# Minibinder mutations against an Actinomycetes N-acetyltransferase

The target was an N-acetyltransferase from Actinomycetes.

Target sequence: MVTVRLRPMEEADLPVFERAYSTRDGAGEHQWFGFSPPGRGLAEMGVLGPDGGRLTVTADDRAAGSAYWFRREWGPAETSWCWEVALHVLAEQRRRGIGTQALGLLIRYLFDHTLAWRVQAIADAANTASQQMIIRAGFTREGTLRAAQWREGRRHDQVLYSLLRDDPLPHPGSSTVPRASDRSARDRGSS

Starting minibinder: MKKEKEYTVNAKSEELKELKKKYGIHIGESKEKDGKKYYLELLEIYTDKKGDVIYRLKAIEEEI

In silico complex, binder last:
């Protein structure tokens, strides 16, 4: 079992992430736009603040990826906003359950330490692995965003998912028993 | 002048609730009292072997 943690970005992380984002395989085929951001942009993205933030994902005490979020507004800023979350797992660390664990920790952090009522996530329609990860974290599919992203000479559909503060959350590593069944007893018209 | 102390707490613990009461409960929130500023910084979040969510936090007291 891999031990996954989230922590603030450290200076030693920057070369690792800059190198990863410089190639298609490193960034991931669903996140490659044919270029990489400069290292200065990564440092600025690591700032924790009210409009978003970034945490380093570690696996067995080594940097393994990034978990980040940014503000999305649906109306007046004081009342109608949510977080949009995203993950990147280093190519050599993929398919070890790191993304699923990191997403769960990020969701708990955001609900525990911010006033967000809604968190949303977007994945490429062809990215089955990310969509399964999002579903396992307890998100609800909301729909397809047609032709929303241009990459590698064509448009790609995206799929929108959301999770609300009071939605049931599965335990880490569990895929079989949702907590919603216990809470749904209160909502079925019985007190 | 800046004083710091590290805490390791369960996300559901009374200890975390007390820390949030003294130091602030939301990202970017701080409390001020008697010329001092109080706030929390995240060091780590993880799930322990029992499945409990654990925070490592730095509690900061700073003269304004």
């Amino acid at each position: 079992m891999v031990t996954v943690r989230l922590r603030p970005m450290e200076e030693a992380d920057l070369p690792v992430f800059e190198r990863a984002y410089s190639t298609r395989d490193g960034a991931g085929e669903h996140q490659w736009f044919g270029f990489s951001p400069p290292g200065r942009g990564l440092a600025e993205m690591g700032v924790l603040g009210p409009d978003g933030g970034r945490l380093t994902v570690t696996a067995d005490d080594r940097a393994a990826g990034s978990a980040y979020w940014f503000r999305r507004e649906w109306g007046p800023a004081e009342t109608s906003w949510c977080w949009e979350v995203a993950l990147h797992v280093l190519a050599e660390q993929r398919r070890r359950g790191i993304g699923t664990q990191a997403l769960g920790l990020l969701i708990r952090y955001l609900f525990d330490h911010t006033l967000a009522w809604r968190v949303q996530a977007i994945a490429d329609a062809a990215n089955t692995a990310s969509q399964q990860m999002i579903i396992r974290a307890g998100f609800t599919r909301e729909g397809t965003l047609r032709a929303a992203q241009w990459r590698e000479g064509r448009r790609h559909d995206q799929v929108l998912y959301s999770l609300l503060r009071d939605d049931p959350l599965p335990h880490p590593g569990s895929s079989t028993v949702p907590r919603a069944s216990d809470r749904s007893a209160r909502d079925r018209g019985s007190s | 002048m800046k004083k710091e102390k590290e805490y390791t707490v369960n996300a559901k613990s009374e200890e975390l609730k007390e820390l949030k009461k003294k130091y602030g409960i939301h990202i970017g929130e701080s409390k001020e009292k008697d010329g001092k500023k109080y706030y929390l910084e995240l060091l780590e979040i993880y799930t322990d072997k029992k499945g409990d969510v654990i925070y490592r936090l730095k509690a900061i007291e700073e003269e304004i």

None of these binders was made or assayed, so all structures and binding effects are predictions.

## Around target Y109 and H113

Trial 1 applied K20Y + L42I + L43Y to the starting binder, and predicted affinity fell sharply. Binder K20, in helix 1, had hydrogen-bonded to the backbone of target D112. In strand 3, L42 had rested against target L55 and Y109, while L43 only grazed the surface. The mutant could not be placed reliably, leaving the cause unresolved.

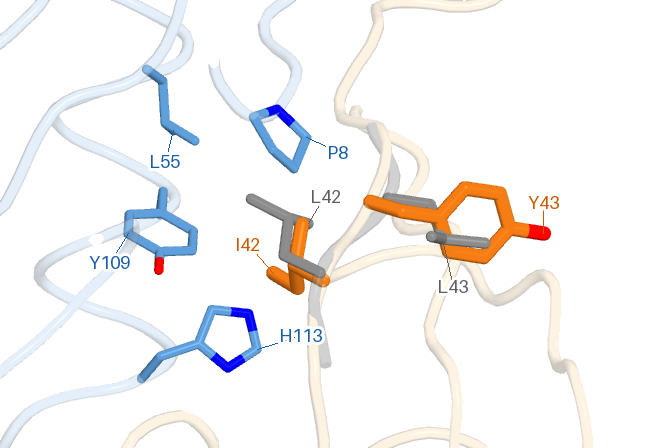
L42I and L43Y near target P8, L55, Y109 and H113, with old side chains gray, new ones orange and target residues blue. The close-ups each come from a single predicted structure, whose polar contacts are dashed; the discussion ignores those that don't recur across predictions.

Trial 2 tested I27F in a binder loop and left predicted affinity about the same. Isoleucine had contacted target G49, Y109 and T114, with a backbone hydrogen bond to H113. Phenylalanine lay against target Y109 and H113 without that bond, and binder H26 picked up target T114. These exchanges may have balanced out, and the starting design remained the current lead.

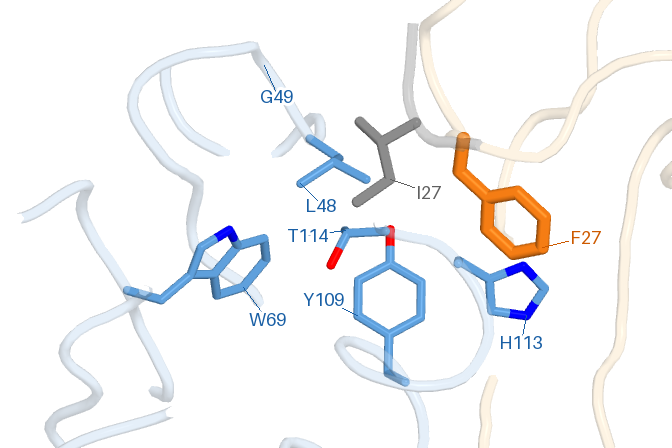
I27F with target L48, G49, W69, Y109, H113 and T114.

With A11S + L42N in trial 3, predicted affinity decreased. Binder loop residue A11 had been marginal to the interface, whereas L42 covered target L55 and Y109. A polar amide would plausibly suit that hydrophobic patch poorly, but no dependable binding mode emerged to support this.

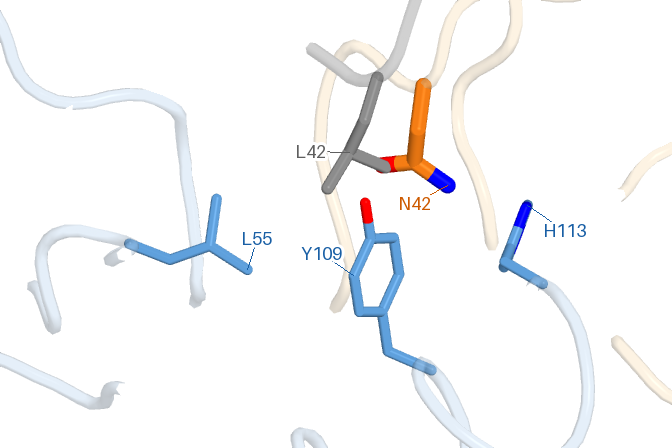
L42N beside target L55, Y109 and H113.

Trial 4 made the loop mutation H26Q, and predicted affinity rose. Histidine had only brushed target H113. Glutamine settled against target T114, which binder I27 gave up, perhaps because a flexible polar side chain fitted this target loop better than a ring. This design became the current lead.

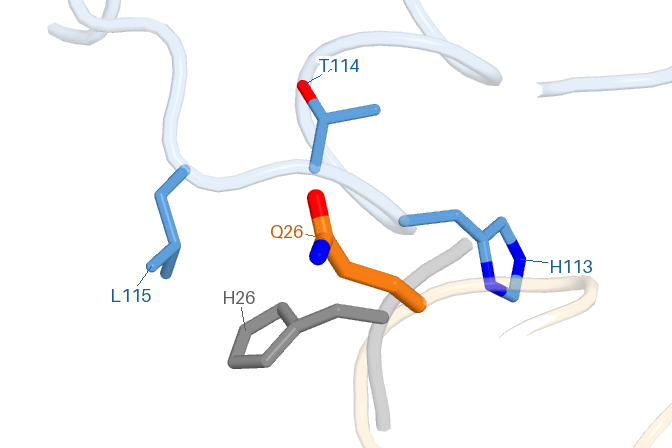
H26Q with target H113, T114 and L115.

## The binder strands facing target R5, L6 and R108

In trial 5, I45M + Y55F brought a large fall in predicted affinity. Binder I45, in strand 3, had paired its backbone with target L6 and set its side chain against L6, L105, R108 and Y109. Binder Y55, in strand 4, had hydrogen-bonded to target D112 and the R108 backbone. Phenylalanine lacks tyrosine's hydroxyl, a possible cause, though the mutant's placement was too uncertain to tell.

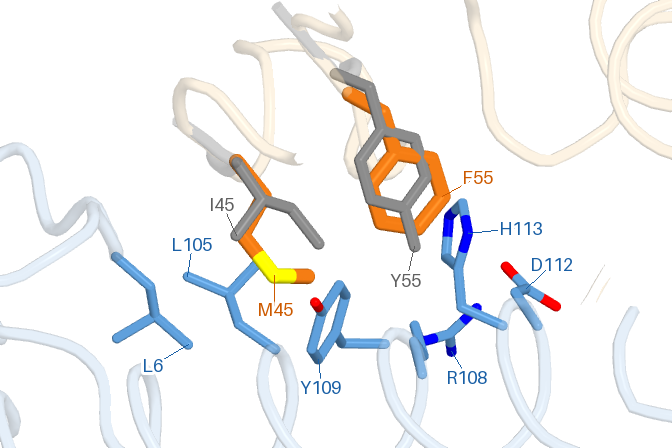
I45M and Y55F among target L6, L105, R108, Y109, D112 and H113.

Trial 6 combined Y38I + I45A + Y55F, and predicted affinity again decreased greatly. Binder position 38, in strand 3, had no lasting target contact before or after. A45 kept the backbone pairing but lost the side-chain contacts, and F55 stayed against the target helix without tyrosine's hydrogen bonds. New contacts elsewhere, including binder I25 with target L115, apparently did not compensate.

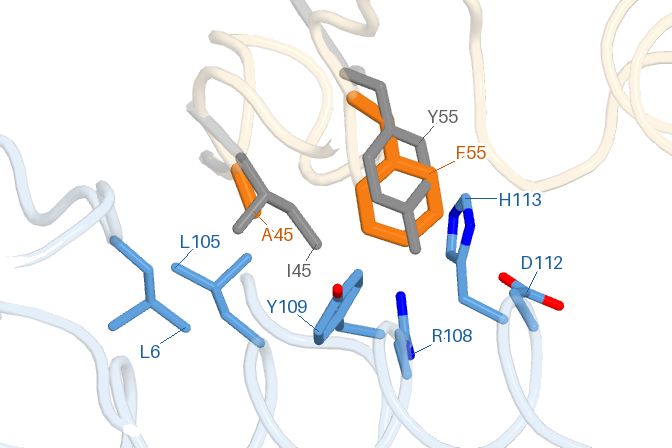
Y55F and I45A with target L6, L105, R108, Y109, D112 and H113.

For Q26L + Y38L + I45V, trial 7, predicted affinity fell steeply. Binder L26 lost glutamine's contact with target T114, and position 38 stayed clear of the target. The shorter V45 still met target L6 but no longer reached L105, R108 or Y109. Either loss could have contributed.

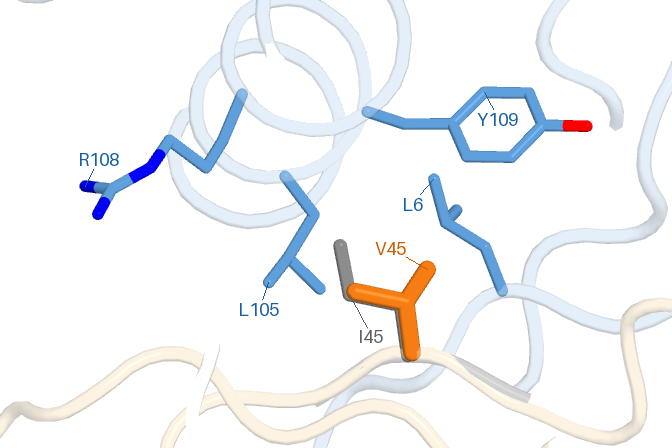
I45V facing target L6, L105, R108 and Y109.

Trial 8 changed only Y46->E in strand 3, and predicted affinity decreased. Tyrosine had lain along target R5, and glutamate kept that contact while adding a salt bridge. Binder E44 already paired with this arginine, so another acid may have been worth less than an aromatic face. The binder loop also shifted, with I27 losing its packing against target H113.

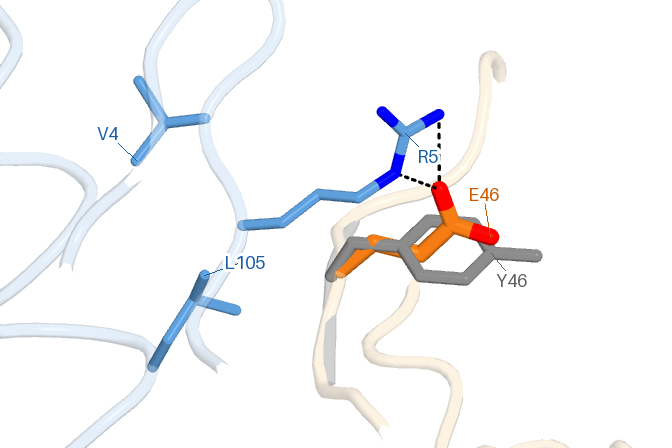
Y46E beside target V4, R5 and L105.

Trial 9 introduced I25F + L42E + Y46I, with a large decrease in predicted affinity. Binder loop residue I25 had merely skimmed target D112 and H113. The other mutations put a charge where L42 had met target L55 and Y109 and removed the ring beside target R5. Both could have been costly, but the model gave no trustworthy complex.

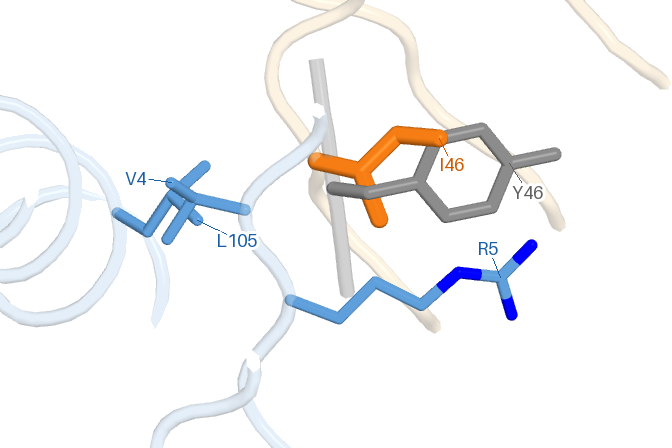
Y46I near target V4, R5 and L105.

Trial 10, Q26H + Y46F + V53E, sent predicted affinity far down. It reversed the mutation from trial 4, removed a hydroxyl beside target R5, and replaced the strand 4 valine that touched target R108. Glutamate might have complemented that arginine, but the binder found no convincing position. The H26Q design remained the current lead.

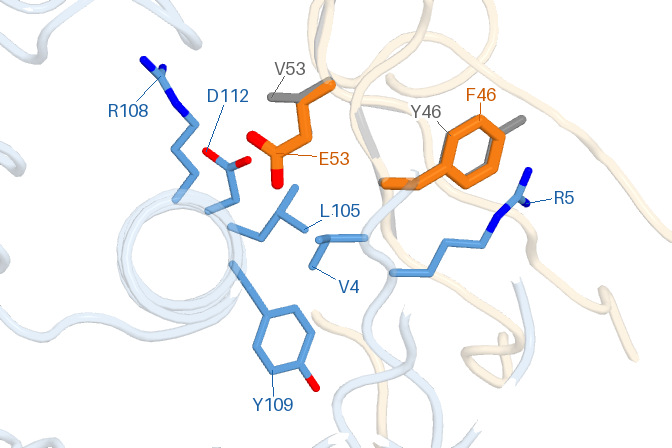
V53E and Y46F with target V4, R5, L105, R108, Y109 and D112.

## The patch at target L55 and the H113–L115 stretch

Trial 11 paired L42F + I45A, and predicted affinity increased. Binder F42 retained leucine's contacts with target L55 and Y109 and extended to L6, R7 and P8. A45 kept only its backbone bond to target L6, while binder Q26 gained a hydrogen bond to the target L115 backbone. The ring's wider coverage probably outweighed the lost isoleucine contacts, although neither mutation was tested alone. Both were carried forward in the current lead.

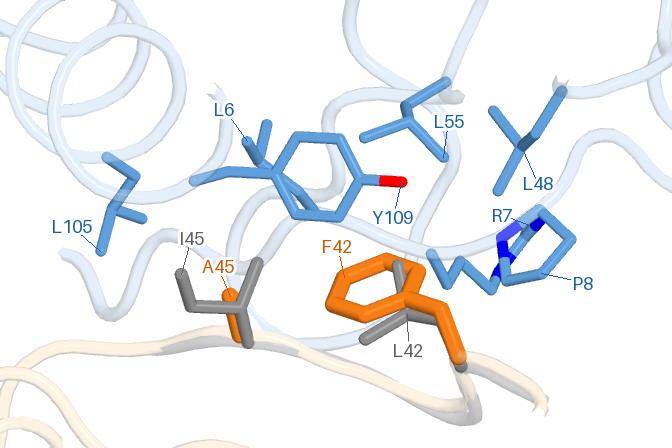
L42F and I45A with target L6, R7, P8, L48, L55, L105 and Y109.

After Q26M + L43D + A45M in trial 12, predicted affinity fell. Binder M45 reached target L6, L105 and Y109, and D43 remained peripheral. However, M26 lost glutamine's bond to target L115, and binder I27 and Y55 lost their bonds to the backbones of target H113 and Y109, respectively. The added hydrophobic contact may not have repaid those losses.

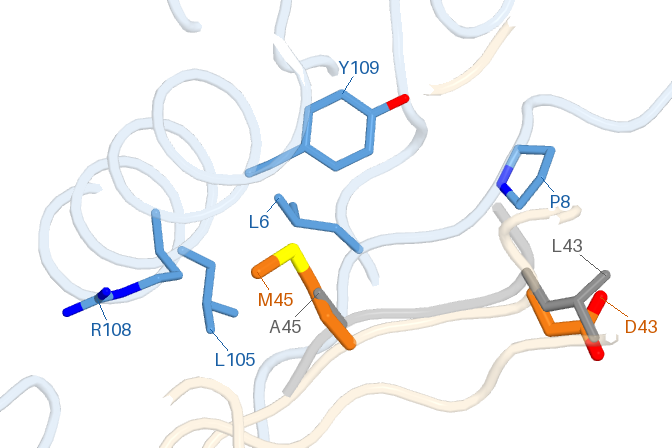
A45M and L43D near target L6, P8, L105, R108 and Y109.

Trial 13 altered the loop with Q26F + I27S, and predicted affinity decreased. Binder F26 lay against target Y109 and H113 instead of T114 and L115. The small S27 hardly reached target L48 and lacked isoleucine's backbone bond to H113, suggesting that the loop had lost its anchoring.

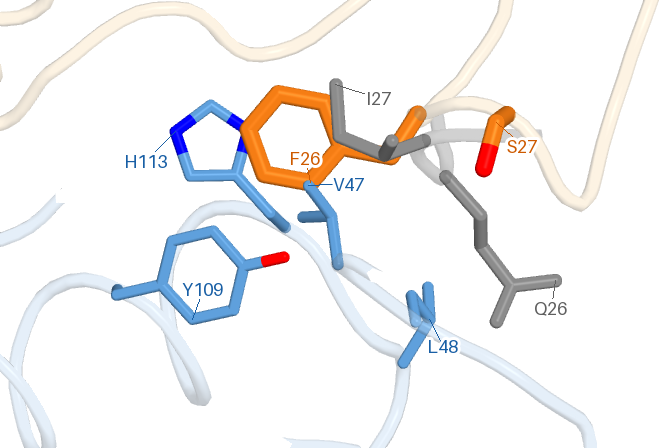
Q26F and I27S near target V47, L48, Y109 and H113, with the old binder laid onto the new pose.

In trial 14, L16Y in helix 1 left predicted affinity essentially unchanged. Leucine had scarcely reached target H113, whereas tyrosine both contacted it and hydrogen-bonded to it. Binder Q26 meanwhile lost target T114 and its bond to L115, possibly cancelling the gain. The mutation was not kept.

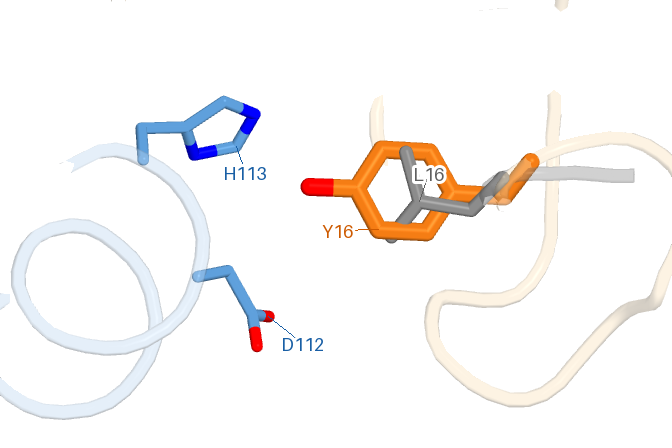
L16Y next to target D112 and H113.

Trial 15 combined L16Y + I25F + A45I, and predicted affinity rose sharply. Binder Y16 again bonded to target H113. F25 turned a glancing contact into packing against target H113 and L115, with a backbone hydrogen bond to H113. The restored I45 regained target L6, L105, R108 and Y109, and binder I27 added L48, G49 and T114. These gains seemed to outweigh the bonds lost by binder K20 and Q26. Since L16Y alone had been neutral, the rise probably needed F25, I45 or both. All three entered the current lead.

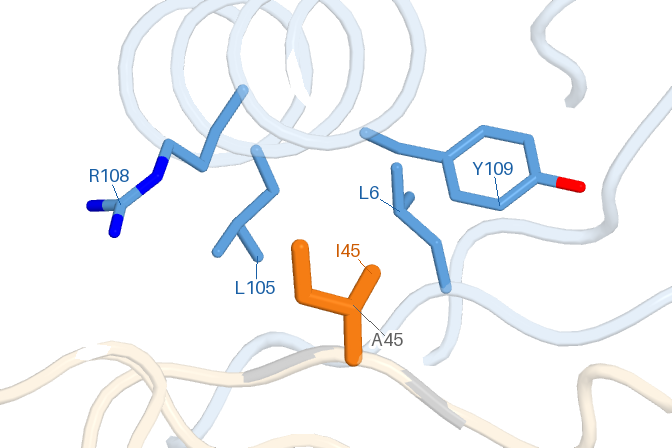
A45I against target L6, L105, R108 and Y109.

## Contacts at target R5, D112 and H113

Trial 16 made the strand 3 mutation E44Q, and predicted affinity fell greatly. Glutamine still touched target R5, but a neutral hydrogen bond replaced the salt bridge. Because the two side chains are nearly the same shape, the loss pointed to the charge.

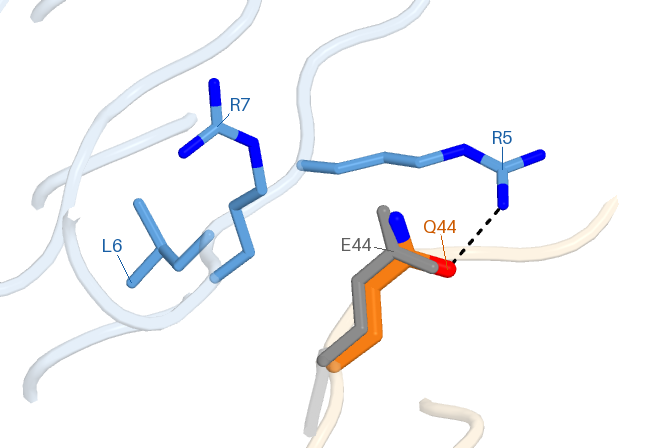
E44Q with target R5, L6 and R7.

With F25Y in trial 17, predicted affinity held roughly steady. Binder Y25 preserved the backbone bond and packing at target H113 but lost L115. The hydroxyl found no evident partner, and the current lead kept phenylalanine.

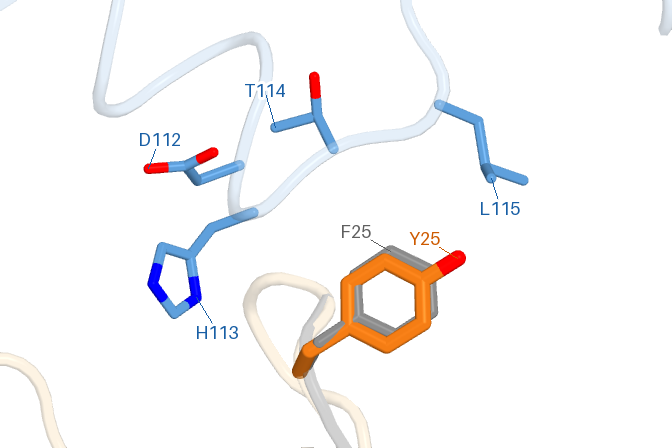
F25Y beside target D112, H113, T114 and L115.

Trial 18 tested Y16E + Y46W + Y55M, and predicted affinity decreased sharply. Binder E16 gave up target H113 and brought a negative charge close to target D112. W46 still lay along target R5, while M55 lost target Y109 and the hydrogen bond to D112. Repulsion and those lost contacts were plausible causes, despite a new salt bridge from binder K20 to target D112.

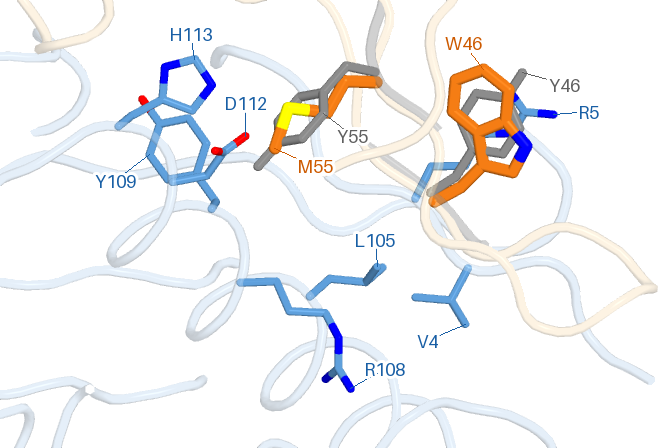
Y55M and Y46W with target V4, R5, L105, R108, Y109, D112 and H113.

## What this target wants from a binder

The best design came from trial 15. It differed from the start by L16Y + I25F + H26Q + L42F, with far higher predicted affinity and a confidently modelled interface.

Final minibinder: MKKEKEYTVNAKSEEYKELKKKYGFQIGESKEKDGKKYYLEFLEIYTDKKGDVIYRLKAIEEEI

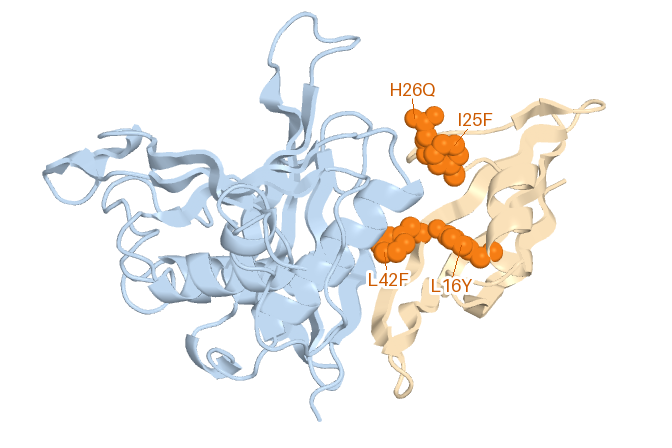
The final complex, with the target pale blue, the binder pale orange and side chains that differ from the start as orange spheres.

The predictions favor a binder strand paired with target L6 through the backbone of position 45. Isoleucine there also covers target L105, R108 and Y109, though alanine was tolerated alongside F42. Position 42 appears to suit a large hydrophobic ring over target P8, L48, L55 and Y109. At target R5, the predictions favor an acid at binder 44 and tyrosine at 46.

Around target H113, they favor tyrosine at binder 16, in combination with phenylalanine or tyrosine at 25. The rest of that binder loop did best with glutamine at 26 and a bulky hydrophobic residue at 27. Binder V53 rests against target R108, and Y55 joins ring packing with a hydrogen bond to target D112.

The clearest things to avoid, on these predictions, are neutralizing binder E44 and putting glutamate at 46. Polar residues at 42, serine at 27, an acid at 16 and replacements for Y55 also accompanied falls in predicted affinity, but only in combination with other mutations.